Mutating an antibody Fv against Ras guanine nucleotide exchange factor Q

The starting design is an antibody Fv set against a mostly helical face of its target, the N-terminal Ras-GEF domain of Ras guanine nucleotide exchange factor Q from Dictyostelium discoideum. Nothing here is measured: all structures and effects on binding are computed.

Target sequence: DKDEVIAGERDKIIGLFTDISKVTGTQFLEEFLFTYHYYMTSVDLLENLKGRFNNPLMDQAAQSISILEENHDKVKIEQLSTHIRLRVINVIKKWIENHGYAFATDINLYQMLVDFIDGDVMSFSQRWGQYLKKAINDSG

Starting design: VH: QITLKESGPTLVKPTQTLTLTCTVSGFSLTKYDVHWIRQPPGKALEWLGVIESKDLKAYNAAFMSRLTITKDNSKNQVVLTMNNMDPVDTATYYCAREDPKSFSLDYWGQGTLVTVSS VL: DIQMTQSPSSLSASVGDRVTITCKASQDISKRLAWYQQKPGKAPKLLIYDASTRYTGVPDRFSGSGYGTDFTFTISSLQPEDIATYFCQQYDIGEWTFGQGTKLEIK

Modelled complex:
Amino acid sequence: DKDEVIAGERDKIIGLFTDISKVTGTQFLEEFLFTYHYYMTSVDLLENLKGRFNNPLMDQAAQSISILEENHDKVKIEQLSTHIRLRVINVIKKWIENHGYAFATDINLYQMLVDFIDGDVMSFSQRWGQYLKKAINDSG
Amino acid sequence: QITLKESGPTLVKPTQTLTLTCTVSGFSLTKYDVHWIRQPPGKALEWLGVIESKDLKAYNAAFMSRLTITKDNSKNQVVLTMNNMDPVDTATYYCAREDPKSFSLDYWGQGTLVTVSS
Amino acid sequence: DIQMTQSPSSLSASVGDRVTITCKASQDISKRLAWYQQKPGKAPKLLIYDASTRYTGVPDRFSGSGYGTDFTFTISSLQPEDIATYFCQQYDIGEWTFGQGTKLEIK
């Protein structure tokens, strides 16, 4: 199914920017945010980012997680999860700040973003929820 | 009226574990994030980590393997634990409050100098 | 990690002089930059946040400007009590980092 193959590639691309084991420059993220509409809708992008945020270890190599669990290192597992969530927040921040026309021209997408920030992000961390709200407000 | 005060040992031997306590007053640890920062003599400030009001923790990667930050909201205490101390860890250690509106460290403790030597 | 390069490392000026200190970030941090004053033997004090907003109680001779990677801190008319080391600090996503500091002395 062509739609399933396309969806698989989108998950892989988002994994590149949110995976702790991958080093990706800020320029590559900016280029993706400029061109993502060739691969997916803005709603698709936001839903994939929300999914990664709420299940940060889902796309990490099971081997990496198994090694940490084998070593009984709960602190490192929590730090990995947090790091991935922060990378998702960084993608959203860059989207808001440098590519915010998507939110300015699509009220439904904008409302989906606000709901995510006020819900999932604020429940995770008041600091990071307020951080993204400030990014929206500063972007006008 | 807002204060933070660091307490703990001022002399630690190499390989020992450092434990510092930050006692806060005039604000609630359930509403404000607290950071640990250190400053080696005559050198720049180094961010060590943060414990957020909702208990989320983040650490400087250079120290993550030997650093733990915990807190007790009812005792108004934030605790830094740093394992395997080395003479290069000699520094003044500060705790500081983050203002959630400015994302900046608006109140700092006086700091405590910790010397690591044999 | 975002590196903060601060210049100059030290500066001598006379009372009444305009003093300018710069800070350069290794990547775009928007306006997420703070300036601190640290007097010898004391903890730092917050002066400026969001690149240009003065913290409460900070005299208006202290100001900041900049966006992205290039930031400037200015003391419009140096006073004797302004002898200190000044640090910039970024608070973008990830680990917080400080500049190396600028030691300011009175001639």

Antibody residues are marked HC (heavy chain) or LC (light chain), and unmarked residues belong to the target. Numbering runs sequentially along each chain, not by an antibody scheme.

CDR-H2 lies against Gln79, Thr82 and the stretch from Met122 to Ser125. HC Glu98, HC Phe103 and LC Trp96 gather around Arg127, while the light-chain loops reach Lys93, Glu97, Trp128, Tyr131 and Lys134. This design is the first lead.

1. LC D92Y replaces a CDR-L3 aspartate that forms a salt bridge with Lys93 and a hydrogen bond to Tyr131. Versus the starting design, this variant is predicted to be a far weaker binder. The tyrosine rests on Lys93 and hydrogen-bonds to Lys94, while HC Phe103 leaves Arg127. In these surroundings, the ring may not repay the lost interactions.

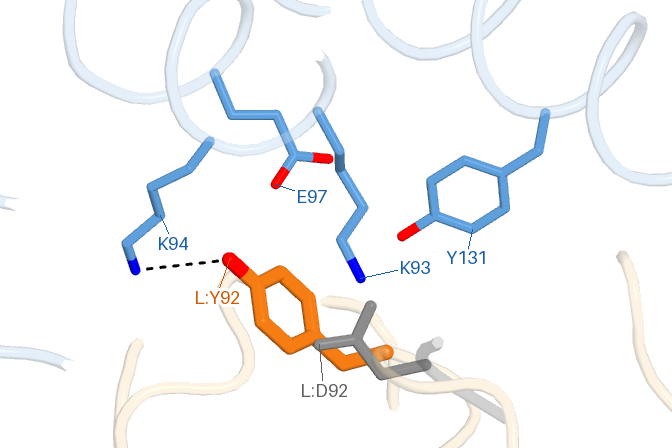
LC D92Y beside Lys93, Lys94, Glu97 and Tyr131, with the old side chain gray, the new one orange and target residues blue. These views use one predicted model apiece and draw its polar contacts as dashes; the description keeps to bonds found in a majority of the models.

2. HC P100Y changes a CDR-H3 proline that only grazes Gln126 and Gln130. Interaction with the target is expected to be slightly favoured, and the variant becomes the current lead. The tyrosine lies against Gln126, Arg127 and Gln130, probably covering surface that proline cannot reach.

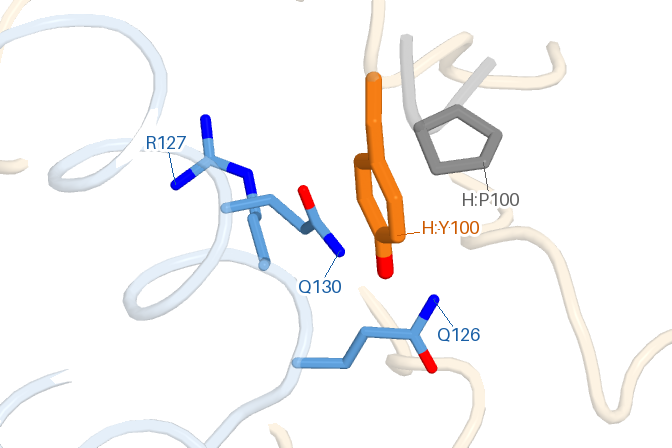
HC P100Y with Gln126, Arg127 and Gln130.

3. HC K54M replaces a CDR-H2 lysine that touches Gln126 and hydrogen-bonds to the Met122 backbone. For predicted binding, the mutation is inconsequential, and the lead stands. Methionine settles against Ser123, Ser125 and Gln126, so added packing may offset the lost bond.

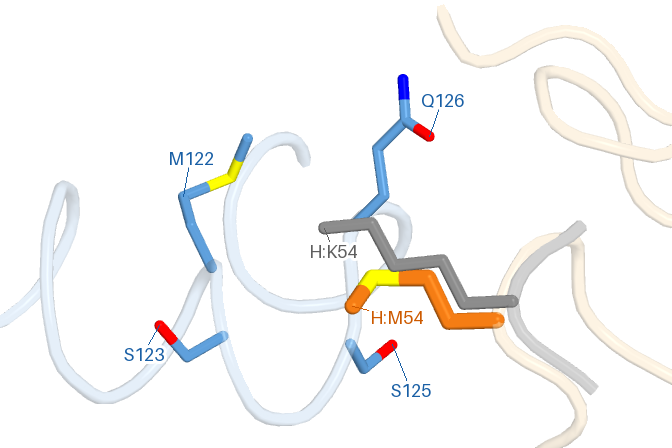
HC K54M with Met122, Ser123, Ser125 and Gln126.

4. LC G94Y adds a side chain in CDR-L3, where glycine scarcely reaches Trp128. Versus the current lead, this variant is predicted to be the stronger binder, and it is carried forward. The tyrosine packs against Trp128, plausibly burying more of that aromatic surface, although LC Ile93 draws away from Ile89 and Asn90.

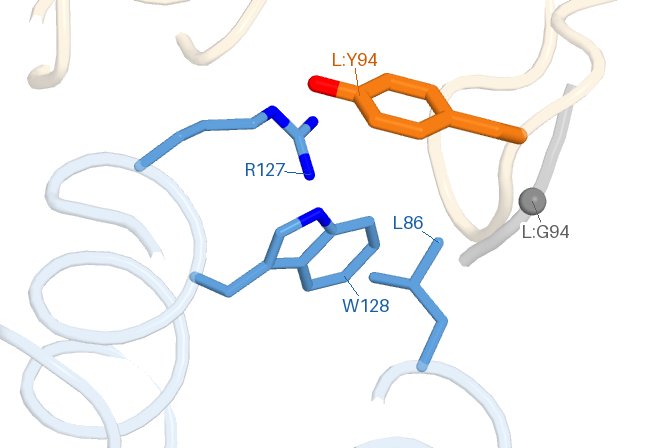
LC G94Y with Leu86, Arg127 and Trp128.

5. LC R32K alters a CDR-L1 arginine that pairs with Glu97, meets Tyr131 through packing and a hydrogen bond, and lies near the positive Lys93. Modelled interaction is essentially unaffected, so arginine stays. Lysine keeps the salt bridge and the Tyr131 packing, which suggests that the hydrogen bond is dispensable here.

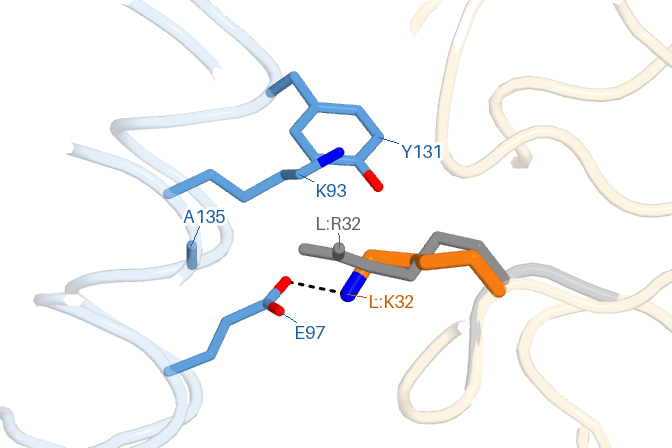
LC R32K with Lys93, Glu97 and Tyr131.

6. LC D92Y is now made in the current lead, where the aspartate pairs with Lys93 and Lys94 and hydrogen-bonds to Tyr131. For computed binding, it makes little difference and is not kept. The ring lies along these lysines, apparently trading charge pairing for packing. Its earlier penalty has vanished with HC Tyr100 and LC Tyr94 present, so a mutation's effect can depend on its background.

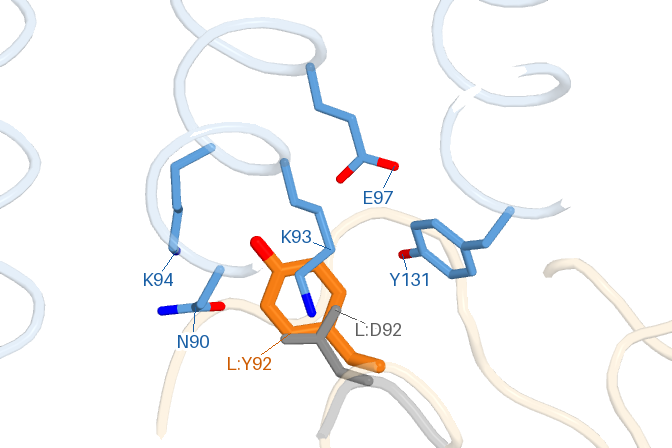
LC D92Y with Asn90, Lys93, Lys94, Glu97 and Tyr131.

7. HC K54F puts a ring in place of the lysine that contacts Gln126 and the Met122 backbone. The variant is predicted to bind about as well as the current lead, which stays. Phenylalanine retains the Gln126 contact without the hydrogen bond, again suggesting a tolerant position.

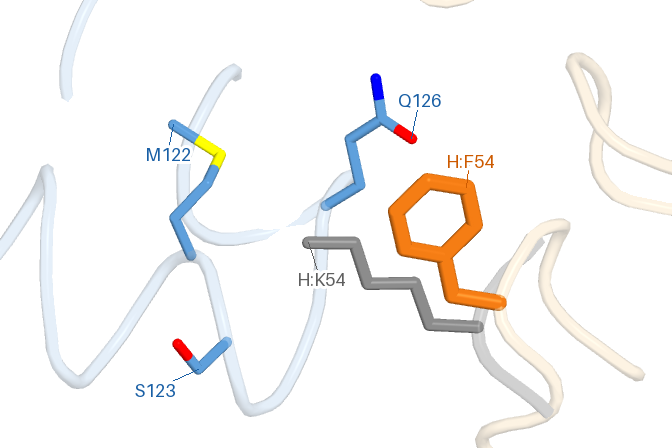
HC K54F with Met122, Ser123 and Gln126.

8. LC Y94S removes the ring that rests on Trp128. Interaction is expected to be disfavoured, and tyrosine is retained. Serine makes only glancing contact with Leu86 and Trp128. Since glycine and serine both trail tyrosine, the likely requirement is enough bulk to reach this patch.

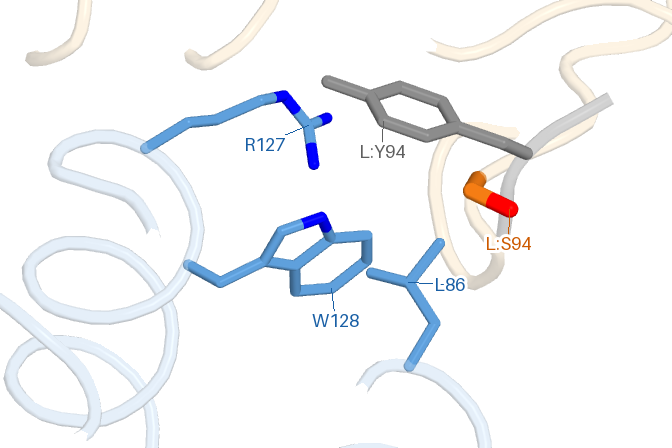
LC Y94S with Leu86, Arg127 and Trp128.

9. HC E52L + HC S53H + HC Y59N + LC Y91K alters CDR-H2 and CDR-L3 together. In the lead, HC Glu52 hydrogen-bonds to Ser125, HC Ser53 to Gln126 and the LC Tyr91 backbone to Arg127, while HC Tyr59 brushes Gln79. For predicted binding, the combination is very harmful, and it is dropped. HC Leu52 meets Trp128, but the other new residues hardly engage the target. The lost hydrogen bonds are a plausible cause, though no single mutation can be blamed.

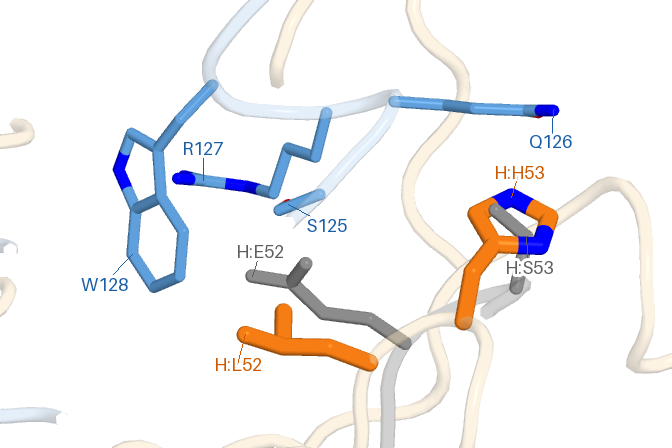
HC E52L + HC S53H with Ser125, Gln126, Arg127 and Trp128.

10. HC A58N + LC D28W + LC D50Y + LC I93Q spans CDR-H2 and all the light-chain CDRs. LC Asp28 pairs with Lys94 and LC Asp50 with Lys134, though they sit near the acidic Glu30 and Asp138 respectively. HC Ala58 and LC Ile93 make only faint contact. The variant is predicted to be an equally good binder, and the lead stands. LC Trp28 keeps a backbone bond to Lys94, LC Tyr50 leans on Lys134 and hydrogen-bonds to Asp138, and the others remain marginal. New contacts and relieved repulsion may balance the lost salt bridges.

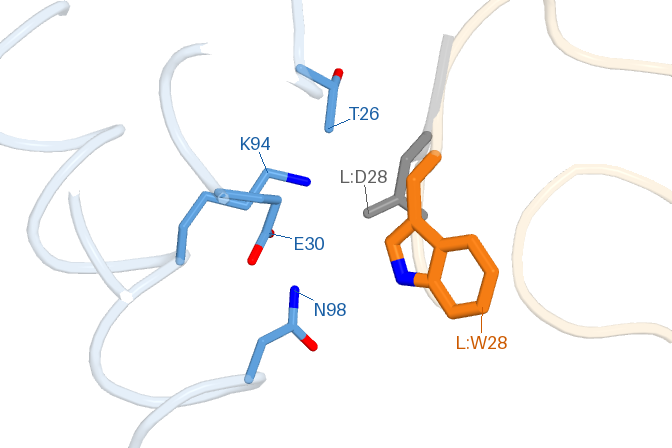
LC D28W with Thr26, Glu30, Lys94 and Asn98.

11. LC D92E lengthens the acid that engages Lys93, Lys94 and Tyr131. Modelled interaction is about unchanged, so the mutation is set aside. Glutamate loses the Tyr131 bond and approaches the negative Glu97, but preserved salt bridges and packing along Lys93 may compensate.

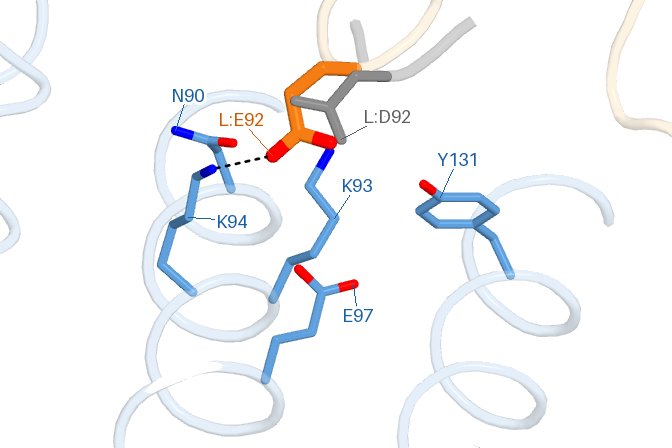
LC D92E with Lys93, Lys94, Glu97 and Tyr131.

12. LC K31R swaps a CDR-L1 lysine that pairs with Asp138 and lies near Lys134. For predicted binding, the swap is inconsequential and is not adopted. Arginine forms the same salt bridge, so either base seems to serve.

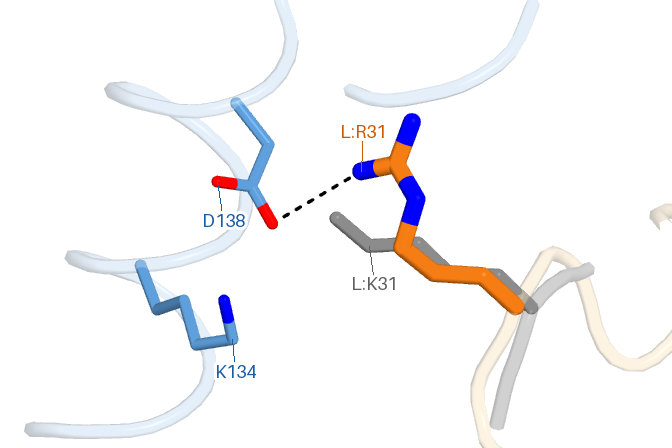
LC K31R with Lys134 and Asp138.

13. LC I93T places a smaller, polar residue in CDR-L3, where isoleucine lightly touches Asn90, Lys93 and Trp128. Versus the current lead, the variant is predicted to be the weaker binder, and isoleucine stays. Threonine's contacts are similarly faint and do not explain the drop. The effect may be indirect, as LC Asp28 loses its salt bridge to Lys94 and HC Ser53 its bond to Gln126.

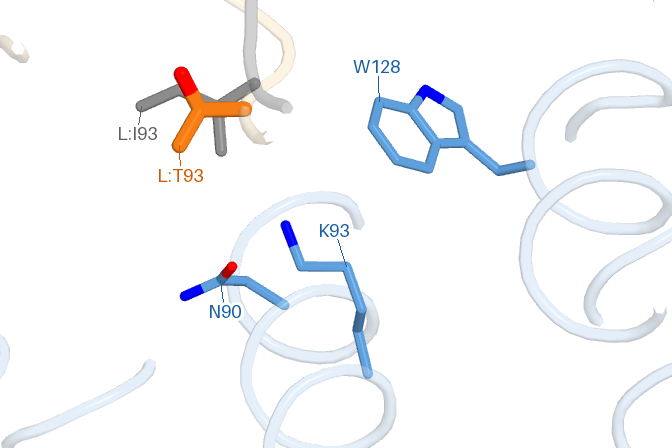
LC I93T with Asn90, Lys93 and Trp128.

14. HC K54N + HC E98D + HC F103Y + LC D92Y alters CDR-H2, CDR-H3 and CDR-L3. Beforehand, HC Lys54 contacts Met122 and Gln126, HC Glu98 pairs with Arg127, HC Phe103 lies against Arg127, Gln130, Tyr131 and Lys134, and LC Asp92 engages Lys93, Lys94 and Tyr131. Interaction is expected to be slightly favoured, and this variant becomes the current lead. HC Asn54 bonds to the Ser123 backbone, HC Asp98 keeps the salt bridge, and HC Tyr103 almost leaves the target. LC Tyr92 packs against Lys93, Lys94 and Tyr131 and hydrogen-bonds to Glu97. The gains may narrowly outweigh the losses, but the credit belongs to the whole set.

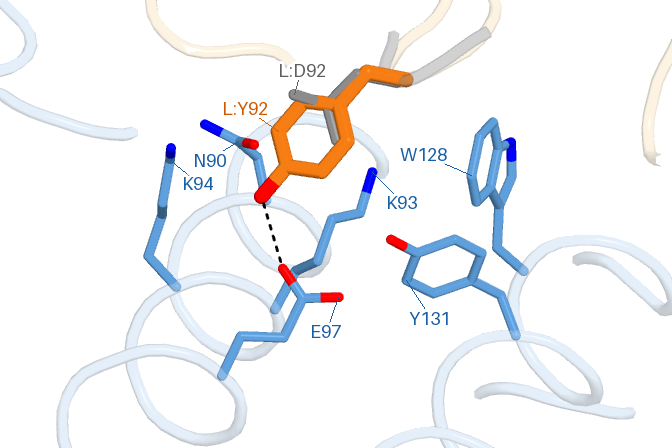
LC D92Y with Lys93, Lys94, Glu97, Trp128 and Tyr131.

15. HC D98E + LC Y92D + LC Y94P + LC W96A restores two starting residues and changes CDR-L3 further. In the lead, HC Asp98 and LC Trp96 contact Arg127, LC Tyr92 sits as just described, and LC Tyr94 covers Leu86, Arg127 and Trp128. For computed binding, the set is very harmful, and the lead stands. The restored acids form salt bridges and LC Pro94 still meets Leu86 and Trp128, but LC Ala96 has no lasting contact. Stripping aromatic rings from CDR-L3 is a likely cause, though the individual effects cannot be separated.

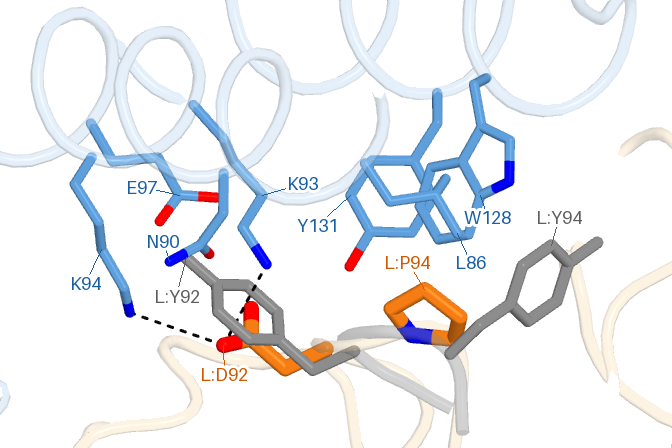
LC Y92D + LC Y94P with Leu86, Lys93, Lys94, Glu97, Trp128 and Tyr131.

The best design is variant 14, which carries HC K54N + HC E98D + HC P100Y + HC F103Y + LC D92Y + LC G94Y. It is predicted to bind far better than the start, and its interface is modelled with confidence.

Final design: VH: QITLKESGPTLVKPTQTLTLTCTVSGFSLTKYDVHWIRQPPGKALEWLGVIESNDLKAYNAAFMSRLTITKDNSKNQVVLTMNNMDPVDTATYYCARDDYKSYSLDYWGQGTLVTVSS VL: DIQMTQSPSSLSASVGDRVTITCKASQDISKRLAWYQQKPGKAPKLLIYDASTRYTGVPDRFSGSGYGTDFTFTISSLQPEDIATYFCQQYYIYEWTFGQGTKLEIK

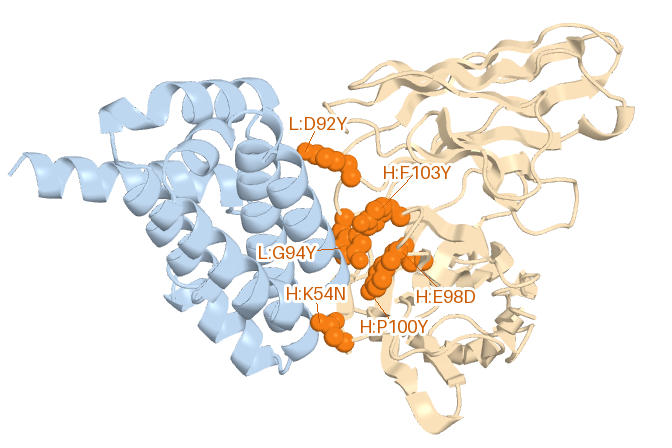
The final complex, with the target pale blue, the antibody pale orange and side chains that differ from the start as orange spheres.

On this target, the predictions favour large aromatic side chains around Gln126, Arg127 and Trp128. The clearest case is LC Tyr94, with a smaller gain from HC Tyr100. Every lead also holds Arg127 with LC Trp96 and an acid at HC 98, and keeps the polar HC Glu52 and HC Ser53 near Ser125 and Gln126, although none of these is tested alone. LC 92 accepts an acid or, with HC Tyr100 and LC Tyr94 in place, a tyrosine. HC 54 is permissive, and LC 31 and LC 32 take either lysine or arginine. The predictions argue against a small residue at LC 94, threonine at LC 93, and combined changes that remove the hydrogen bonds of CDR-H2 or the aromatic rings of CDR-L3.